User: This design is a nanobody against a DUF2267 domain-containing protein from Actinomycetes. How does it sit on the target?

Target: MGDKQFFRKVAELSGLTVEEAADATRATLECLGSRLSSGERRYLVEHLHEGLRDAVPVDGNGRMQCFGLPELLRRVHQRTGLNDRDTESGVRGVLTALREDLGAEVFDHVMQQVPNEFRAMARVRAAA

Starting nanobody: QVKLQESGGGLVQPGGSLRLSCASSVPLSSFVNMGWYRQAPGKQRELVAGIDRDGYTDYADSVKGRFTISRDDAKNTVFLQMNSLTTEDTAVYYCNAFEIVSLDVYHYWGQGTQVTVSS

Backbone model:
């Protein structure tokens, strides 16, 4: 999925404009990357579309930060300037689009390092 | 105060079925997600199934095809239909939901209901 198509998908899922969706995407990826170990960041980056990779921190000496969904939401809110409702919707839309883009195997691998509430924000497109 | 009340657990033979219910004291639309977790003796609590406020569902690989999560918004109740049960499904099953108010996350858990699959 190309960058423009990815941002349009996030916009559709979240009700944001495409520009807001791009901002929410970059903020969410930055925060998610900072929550992951260096090895898991590399795994994530290897599976991301080229245009999204710059959002993930590349600091090889960076410590994995330990935070949950409230801190993720606060950081995205601060980075994007979105109101609370749009911040929540944006994060849900980004995580859903990532699950679809990465595929379940890759997404679930990344989600092993974060609290279950991150995964619960991502919608699953069930067969039934 | 949000309260979740589970029911429907019990003893069942292998191959049997059970239906768990989780009644909420508030409308289900209040929650970002509701779901069922389980914890077997000596194991960590694991996700079994989840359903979001739009009706999208998620399942652990071990229960996919055998368990079905559903919701009835008029009754403020989430269900877990468990078919083709095996002894590996023996656990305490917990109803879970969370909501986001502003940027704060609030988790709610039921008390748990025992499911025992035994001949």
């Amino acid at each position: 999925m190309g960058d423009k198509q990815f941002f349009r998908k996030v916009a559709e899922l979240s009700g944001l404009t495409v520009e807001e969706a791009a901002d929410a995407t970059r903020a969410t990826l930055e925060c998610l990357g900072s929550r992951l170990s260096s090895g898991e960041r590399r795994y994530l980056v290897e599976h991301l579309h080229e245009g999204l990779r710059d959002a993930v921190p590349v600091d090889g000496n960076g410590r994995m930060q330990c935070f949950g969904l409230p801190e993720l939401l606060r950081r995205v809110h601060q980075r994007t300037g979105l109101n609370d409702r749009d911040t929540e919707s944006g994060v849900r839309g980004v995580l859903t689009a990532l699950r679809e883009d990465l595929g379940a195997e890759v997404f679930d691998h990344v989600m092993q390092q974060v609290p279950n509430e991150f995964r619960a924000m991502a919608r699953v497109r069930a067969a039934a | 105060q949000v309260k979740l009340q589970e029911s429907g657990g019990g003893l069942v033979q292998p191959g049997g079925s059970l239906r768990l219910s989780c009644a909420s004291s508030v409308p289900l639309s209040s929650f970002v997600n509701m779901g069922w977790y389980r914890q077997a003796p000596g194991k960590q609590r694991e996700l079994v199934a989840g359903i979001d406020r739009d009706g999208y569902t998620d399942y652990a690989d071990s229960v996919k095809g055998r368990f079905t999560i559903s919701r009835d918004d008029a009754k403020n109740t989430v269900f877990l239909q468990m078919n083709s049960l095996t002894t590996e499904d023996t656990a305490v099953y917990y109803c879970n939901a969370f909501e986001i108010v502003s940027l704060d996350v609030y988790h709610y858990w039921g008390q748990g209901t025992q499911v025992t699959v035994s001949s």

Reply: All structures and binding effects here are computed, with no experimental measurement behind them. Numbering runs sequentially along each chain, without an antibody scheme.

The binder's CDR3 lies against target helices, with I100, L103 and V105 supplying hydrophobic contacts. CDR2 is more polar: its D52, R53, D54 and D58 form salt bridges with the target's E88, R92, R119 and R123. In CDR1, N33 rests against target A120.

User: In CDR2, D58 pairs with target R119 and contacts V124. What does D58→Y do?

Reply: The design is less likely to bind, by the model, and has no reliable placement on the target. Tyrosine cannot replace the negative charge facing R119, which may be why. The starting design remains the baseline, the best so far.

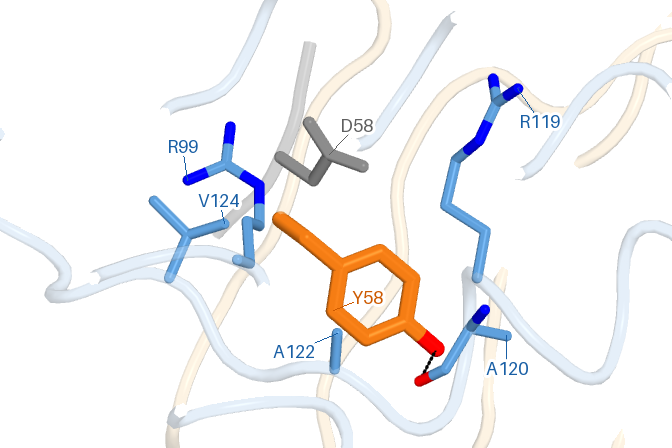
D58→Y near target R99, R119 and V124, with the old side chain gray, the new one orange and target residues blue. Dashes in these pictures mark polar contacts in a single prediction; some don't hold up in repeat predictions, and the text doesn't count them.

User: Y59 in CDR2 grazes target R119, while L103 in CDR3 nestles among target L73, R74, H77, D84 and T87. What about Y59→T + L103→G?

Reply: The calculation disfavors the pair and finds no dependable pose. Glycine removes a well-surrounded side chain, the likelier cause, though the two substitutions are not separated.

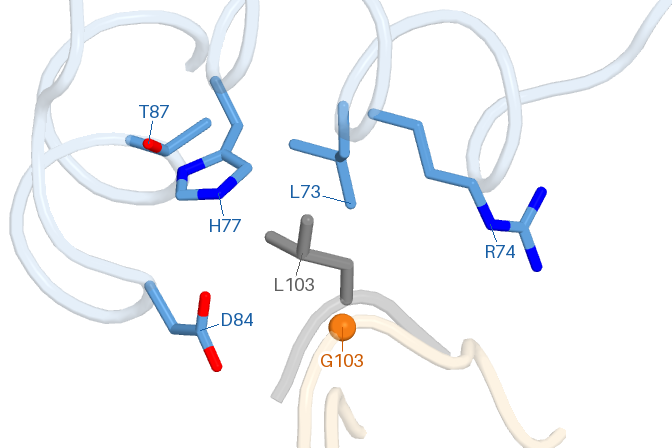
L103→G laid onto the earlier design's pose, with target L73, R74, H77, D84 and T87.

User: Y56 in CDR2 lies along target R123, V124 and R125. How does Y56→Q + L103→F fare?

Reply: This design is also disfavored, and its position is uncertain. Glutamine gives up a flat ring, and phenylalanine may fit poorly where leucine sat. Either could be responsible.

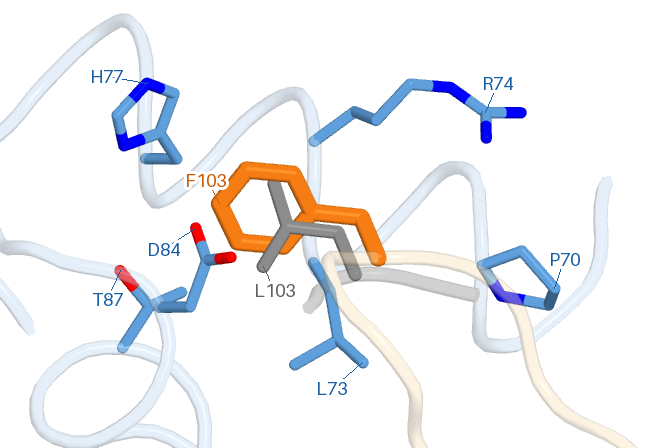
L103→F among target P70, L73, R74, H77, D84 and T87.

User: And Y56→F alone, against that same target stretch?

Reply: By the model, it is about as likely to bind as the baseline. Phenylalanine keeps all three contacts, suggesting that the hydroxyl contributes little. The substitution is not carried forward.

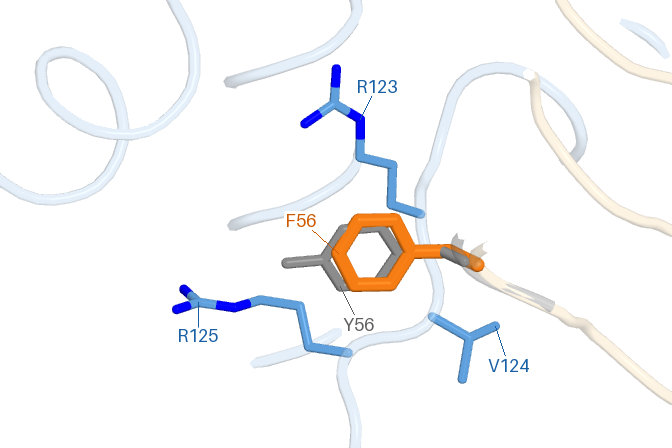
Y56→F beside target R123, V124 and R125.

User: Its neighbor T57 only brushes target V124 and A126. What happens with T57→L?

Reply: The calculation has no real preference. Leucine skims target V124, R125 and A126, apparently too peripheral to bury its extra hydrophobic surface. T57 stays.

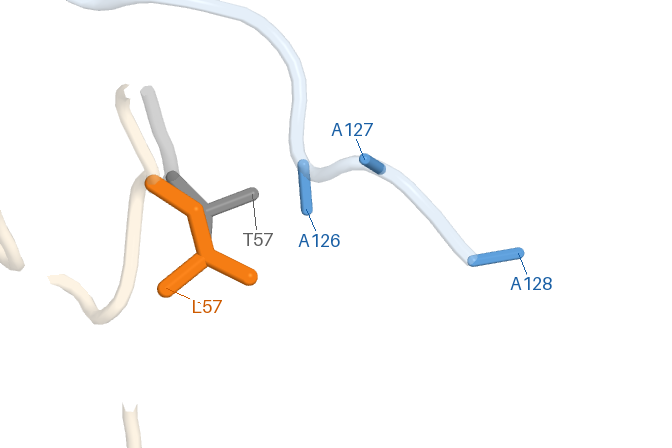
T57→L near target A126, A127 and A128.

User: V32 in CDR1 just reaches target E88, R92 and M121, and Y59 has its faint contact with R119. What about V32→Q + Y59→R?

Reply: Predicted binding is essentially unchanged, so the baseline stands. Q32 hydrogen-bonds to target R92, but the binder's D52 loses its salt bridge to that arginine, and R59 finds no steady partner. One polar contact may simply offset another.

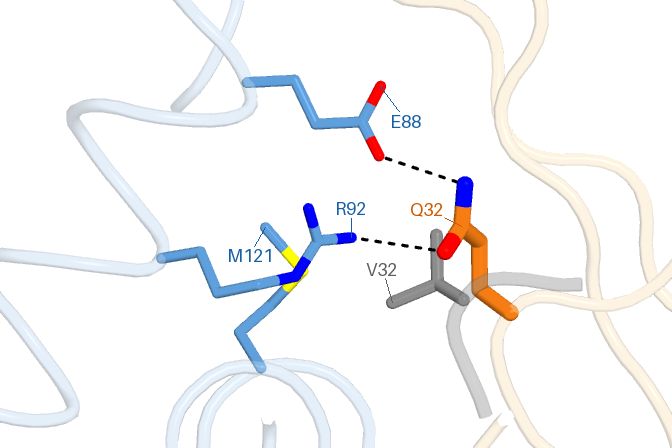
V32→Q with target E88, R92 and M121.

User: In CDR3, S102 grazes target D84, and H107 both lies against and hydrogen-bonds to target E117. How does S102→G + H107→N do?

Reply: This design is more likely to bind, by the model, and becomes the baseline. N107 keeps the hydrogen bond with a smaller side chain, while G102 remains marginally in touch with D84. Glycine might ease the loop's turn, but the contacts do not explain the gain, and neither substitution can take the credit alone.

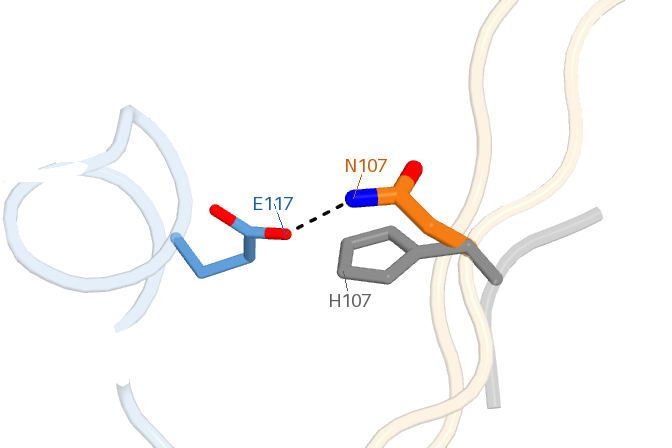
H107→N facing target E117.

User: Back at V32, with its light contacts to target E88, R92 and M121, what does V32→F do?

Reply: The calculation favors it, and it is carried forward. The ring settles against target R92 and M121, plausibly filling space that valine leaves open beside their long side chains. There is some rearrangement: binder F98 loses contact with target M121, and binder I100 with target L73.

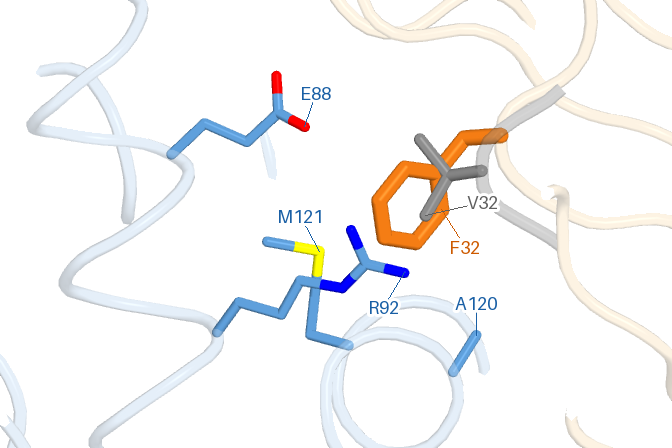
F32 replacing valine, with target E88, R92, A120 and M121.

User: F98 in CDR3 now rests on target E117 and A120. What about F98→K?

Reply: Binding becomes less likely, by the model, so F98 stays. Lysine touches the same two residues but forms no salt bridge with E117. Binder F32 gains target A120 and I100 regains L73, while F32 and D52 both lose target R92. The aromatic ring may help hold its neighbors in place.

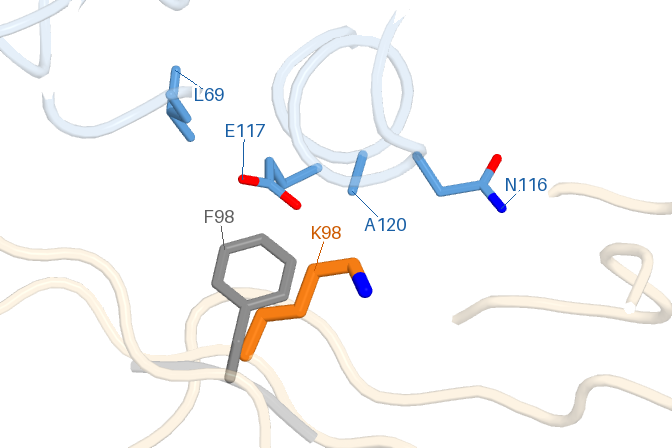
F98→K near target L69, N116, E117 and A120.

User: D52 in CDR2 forms a salt bridge with target R92. How does D52→V fare?

Reply: It is strongly disfavored by the calculation, with no trustworthy pose. Valine puts a nonpolar group beside target arginines, probably depriving them of a useful countercharge.

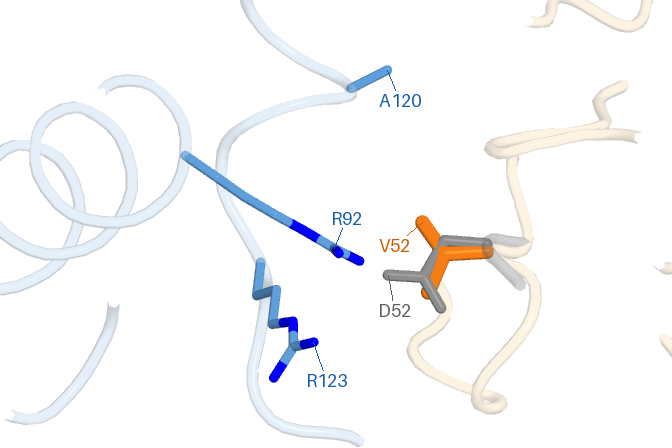
D52→V laid onto the earlier design's pose, with target R92, A120 and R123.

User: L103 still sits among target L73, R74, H77, D84 and T87, and N107 bonds to target E117. What about L103→E + N107→G?

Reply: The design is much less likely to bind, by the model, and cannot be placed reliably. Glutamate would bring charge against target L73 and close to acidic D84, while glycine removes the side chain that bonds to E117. Both could contribute.

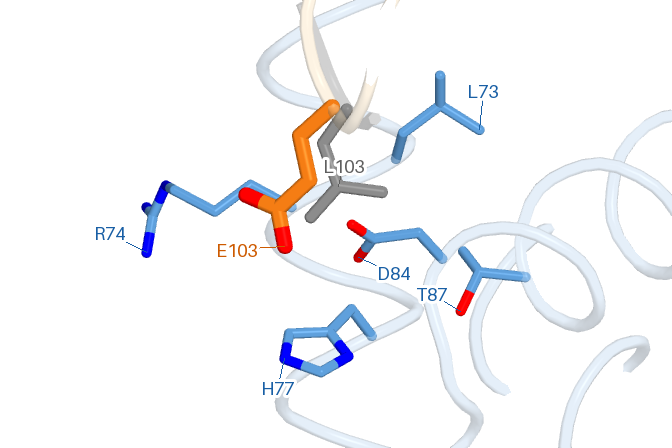
L103→E among target L73, R74, H77, D84 and T87.

User: Take T57, at the fringe by target V124 and A126, together with that same leucine. What does T57→D + L103→N give?

Reply: The calculation disfavors it heavily and yields no clear pose. Asparagine is close to leucine in size but polar, so it may suit the site poorly. Every design replacing L103 so far loses ground, though each carries another substitution too.

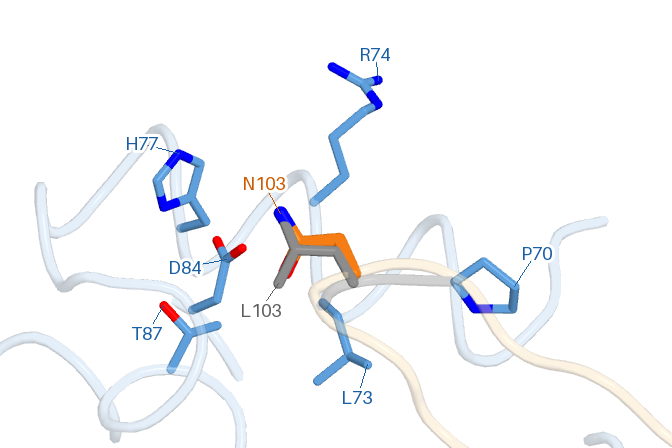
L103→N laid onto the earlier design's pose, with target P70, L73, R74, H77, D84 and T87.

User: R53 in CDR2 pairs with target E88 but also lies near the positive R92. What happens with R53→K?

Reply: The model rates this design more likely to bind, making it the new baseline. K53 loses the E88 salt bridge and sits near target R92 and R123, both of like charge. Meanwhile, binder Y59 gains a backbone hydrogen bond to target R119. A small shift of CDR2 may be the benefit, since lysine's own contacts do not account for it.

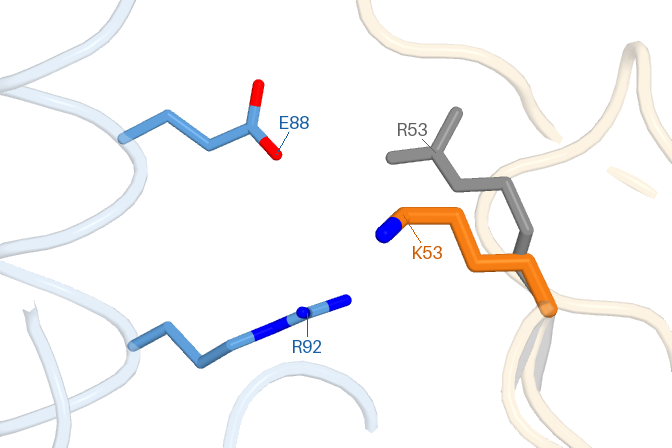
R53→K with target E88 and R92.

User: In this baseline, D52 pairs with target R123. What about D52→S?

Reply: It is far less likely to bind, by the model, and its placement is unresolved. Serine is small and polar yet fares badly, as valine does, which points to the negative charge as the feature needed.

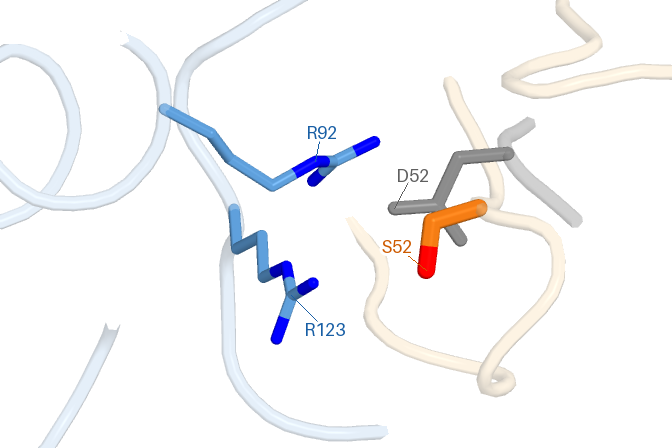
D52→S near target R92 and R123.

User: I100 in CDR3 presses against target E88 and M121. How does I100→E do?

Reply: The calculation sharply disfavors it and settles on no convincing pose. Glutamate likely sacrifices hydrophobic contact with M121 while bringing like charge up to E88.

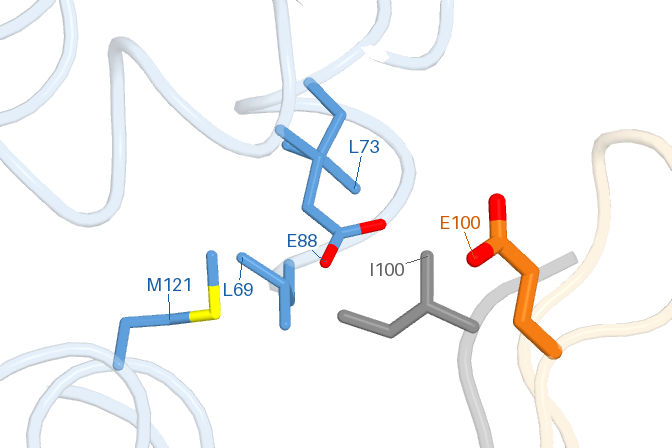
I100→E laid onto the earlier design's pose, with target L69, L73, E88 and M121.

User: G102 lightly meets target D84, and V105, also in CDR3, covers target L69 and P70. What about G102→R + V105→L?

Reply: The pair is less likely to bind, by the model, and is dropped. R102 only grazes D84, without a salt bridge, while L105 keeps both contacts and adds target E117. The contacts give no clear reason, though extra bulk or lost flexibility could strain the loop.

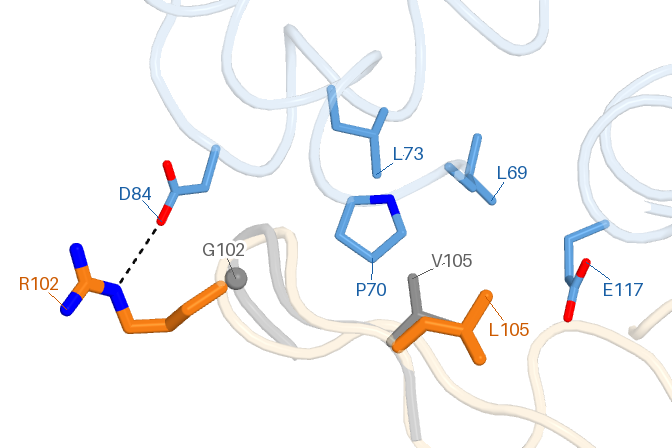
G102→R + V105→L with target L69, P70, L73, D84 and E117.

User: And I100→A, at the position against target E88 and M121?

Reply: This is strongly disfavored by the calculation, again without a reliable pose. Alanine adds no charge, so together with the glutamate result it suggests that position 100 needs hydrophobic bulk.

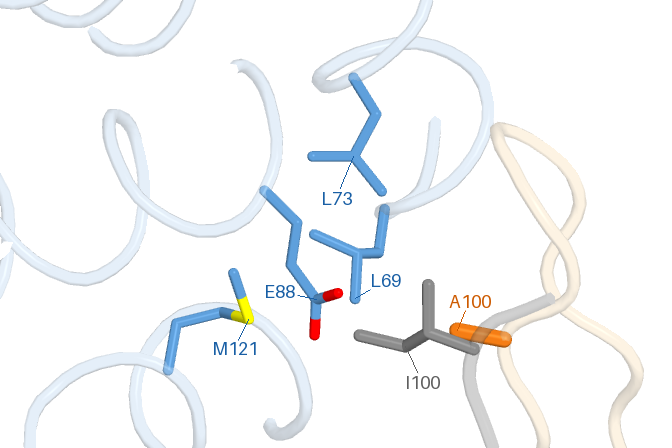
I100→A with target L69, L73, E88 and M121.

User: Which design comes out best overall?

Reply: The one carrying V32→F + R53→K + S102→G + H107→N. By the model, it is far more likely to bind than the starting design, although its predicted interface is only moderately confident.

Final nanobody: QVKLQESGGGLVQPGGSLRLSCASSVPLSSFFNMGWYRQAPGKQRELVAGIDKDGYTDYADSVKGRFTISRDDAKNTVFLQMNSLTTEDTAVYYCNAFEIVGLDVYNYWGQGTQVTVSS

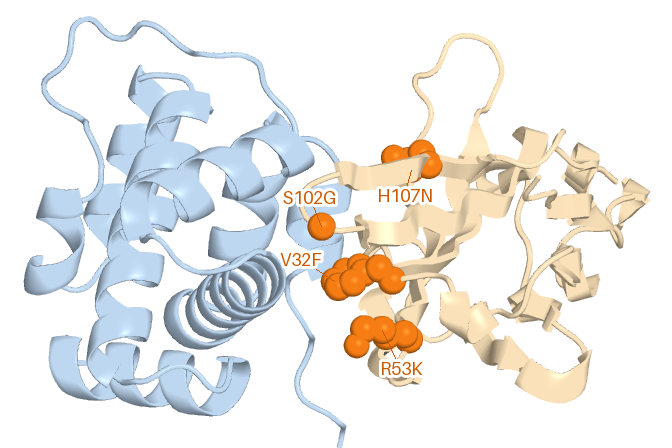
The whole final complex, with the target pale blue, the binder pale orange and side chains that differ from the start as orange spheres.

User: What does this target want from a binder?

Reply: The predictions favor hydrophobic side chains against its helices and acidic ones facing its arginines. On the hydrophobic side, binder F32 and I100 cover target E88 and M121, F98 meets E117 and A120, and V105 covers L69 and P70. L103 fits among target L73, H77, D84 and T87, though the evidence for it comes from paired substitutions.

On the charged side, binder D52 and D54 pair with target R123, and D58 with R99 and R119. Position 56 accepts either tyrosine or phenylalanine, and lysine is preferred to arginine at 53. G102 and N107 are favored together, with N107 hydrogen-bonding to target E117.

The predictions argue against removing the charge at binder position 52 or 58, shrinking or charging I100, putting lysine at 98, or enlarging 102 and 105 together. Replacing L103 also looks risky.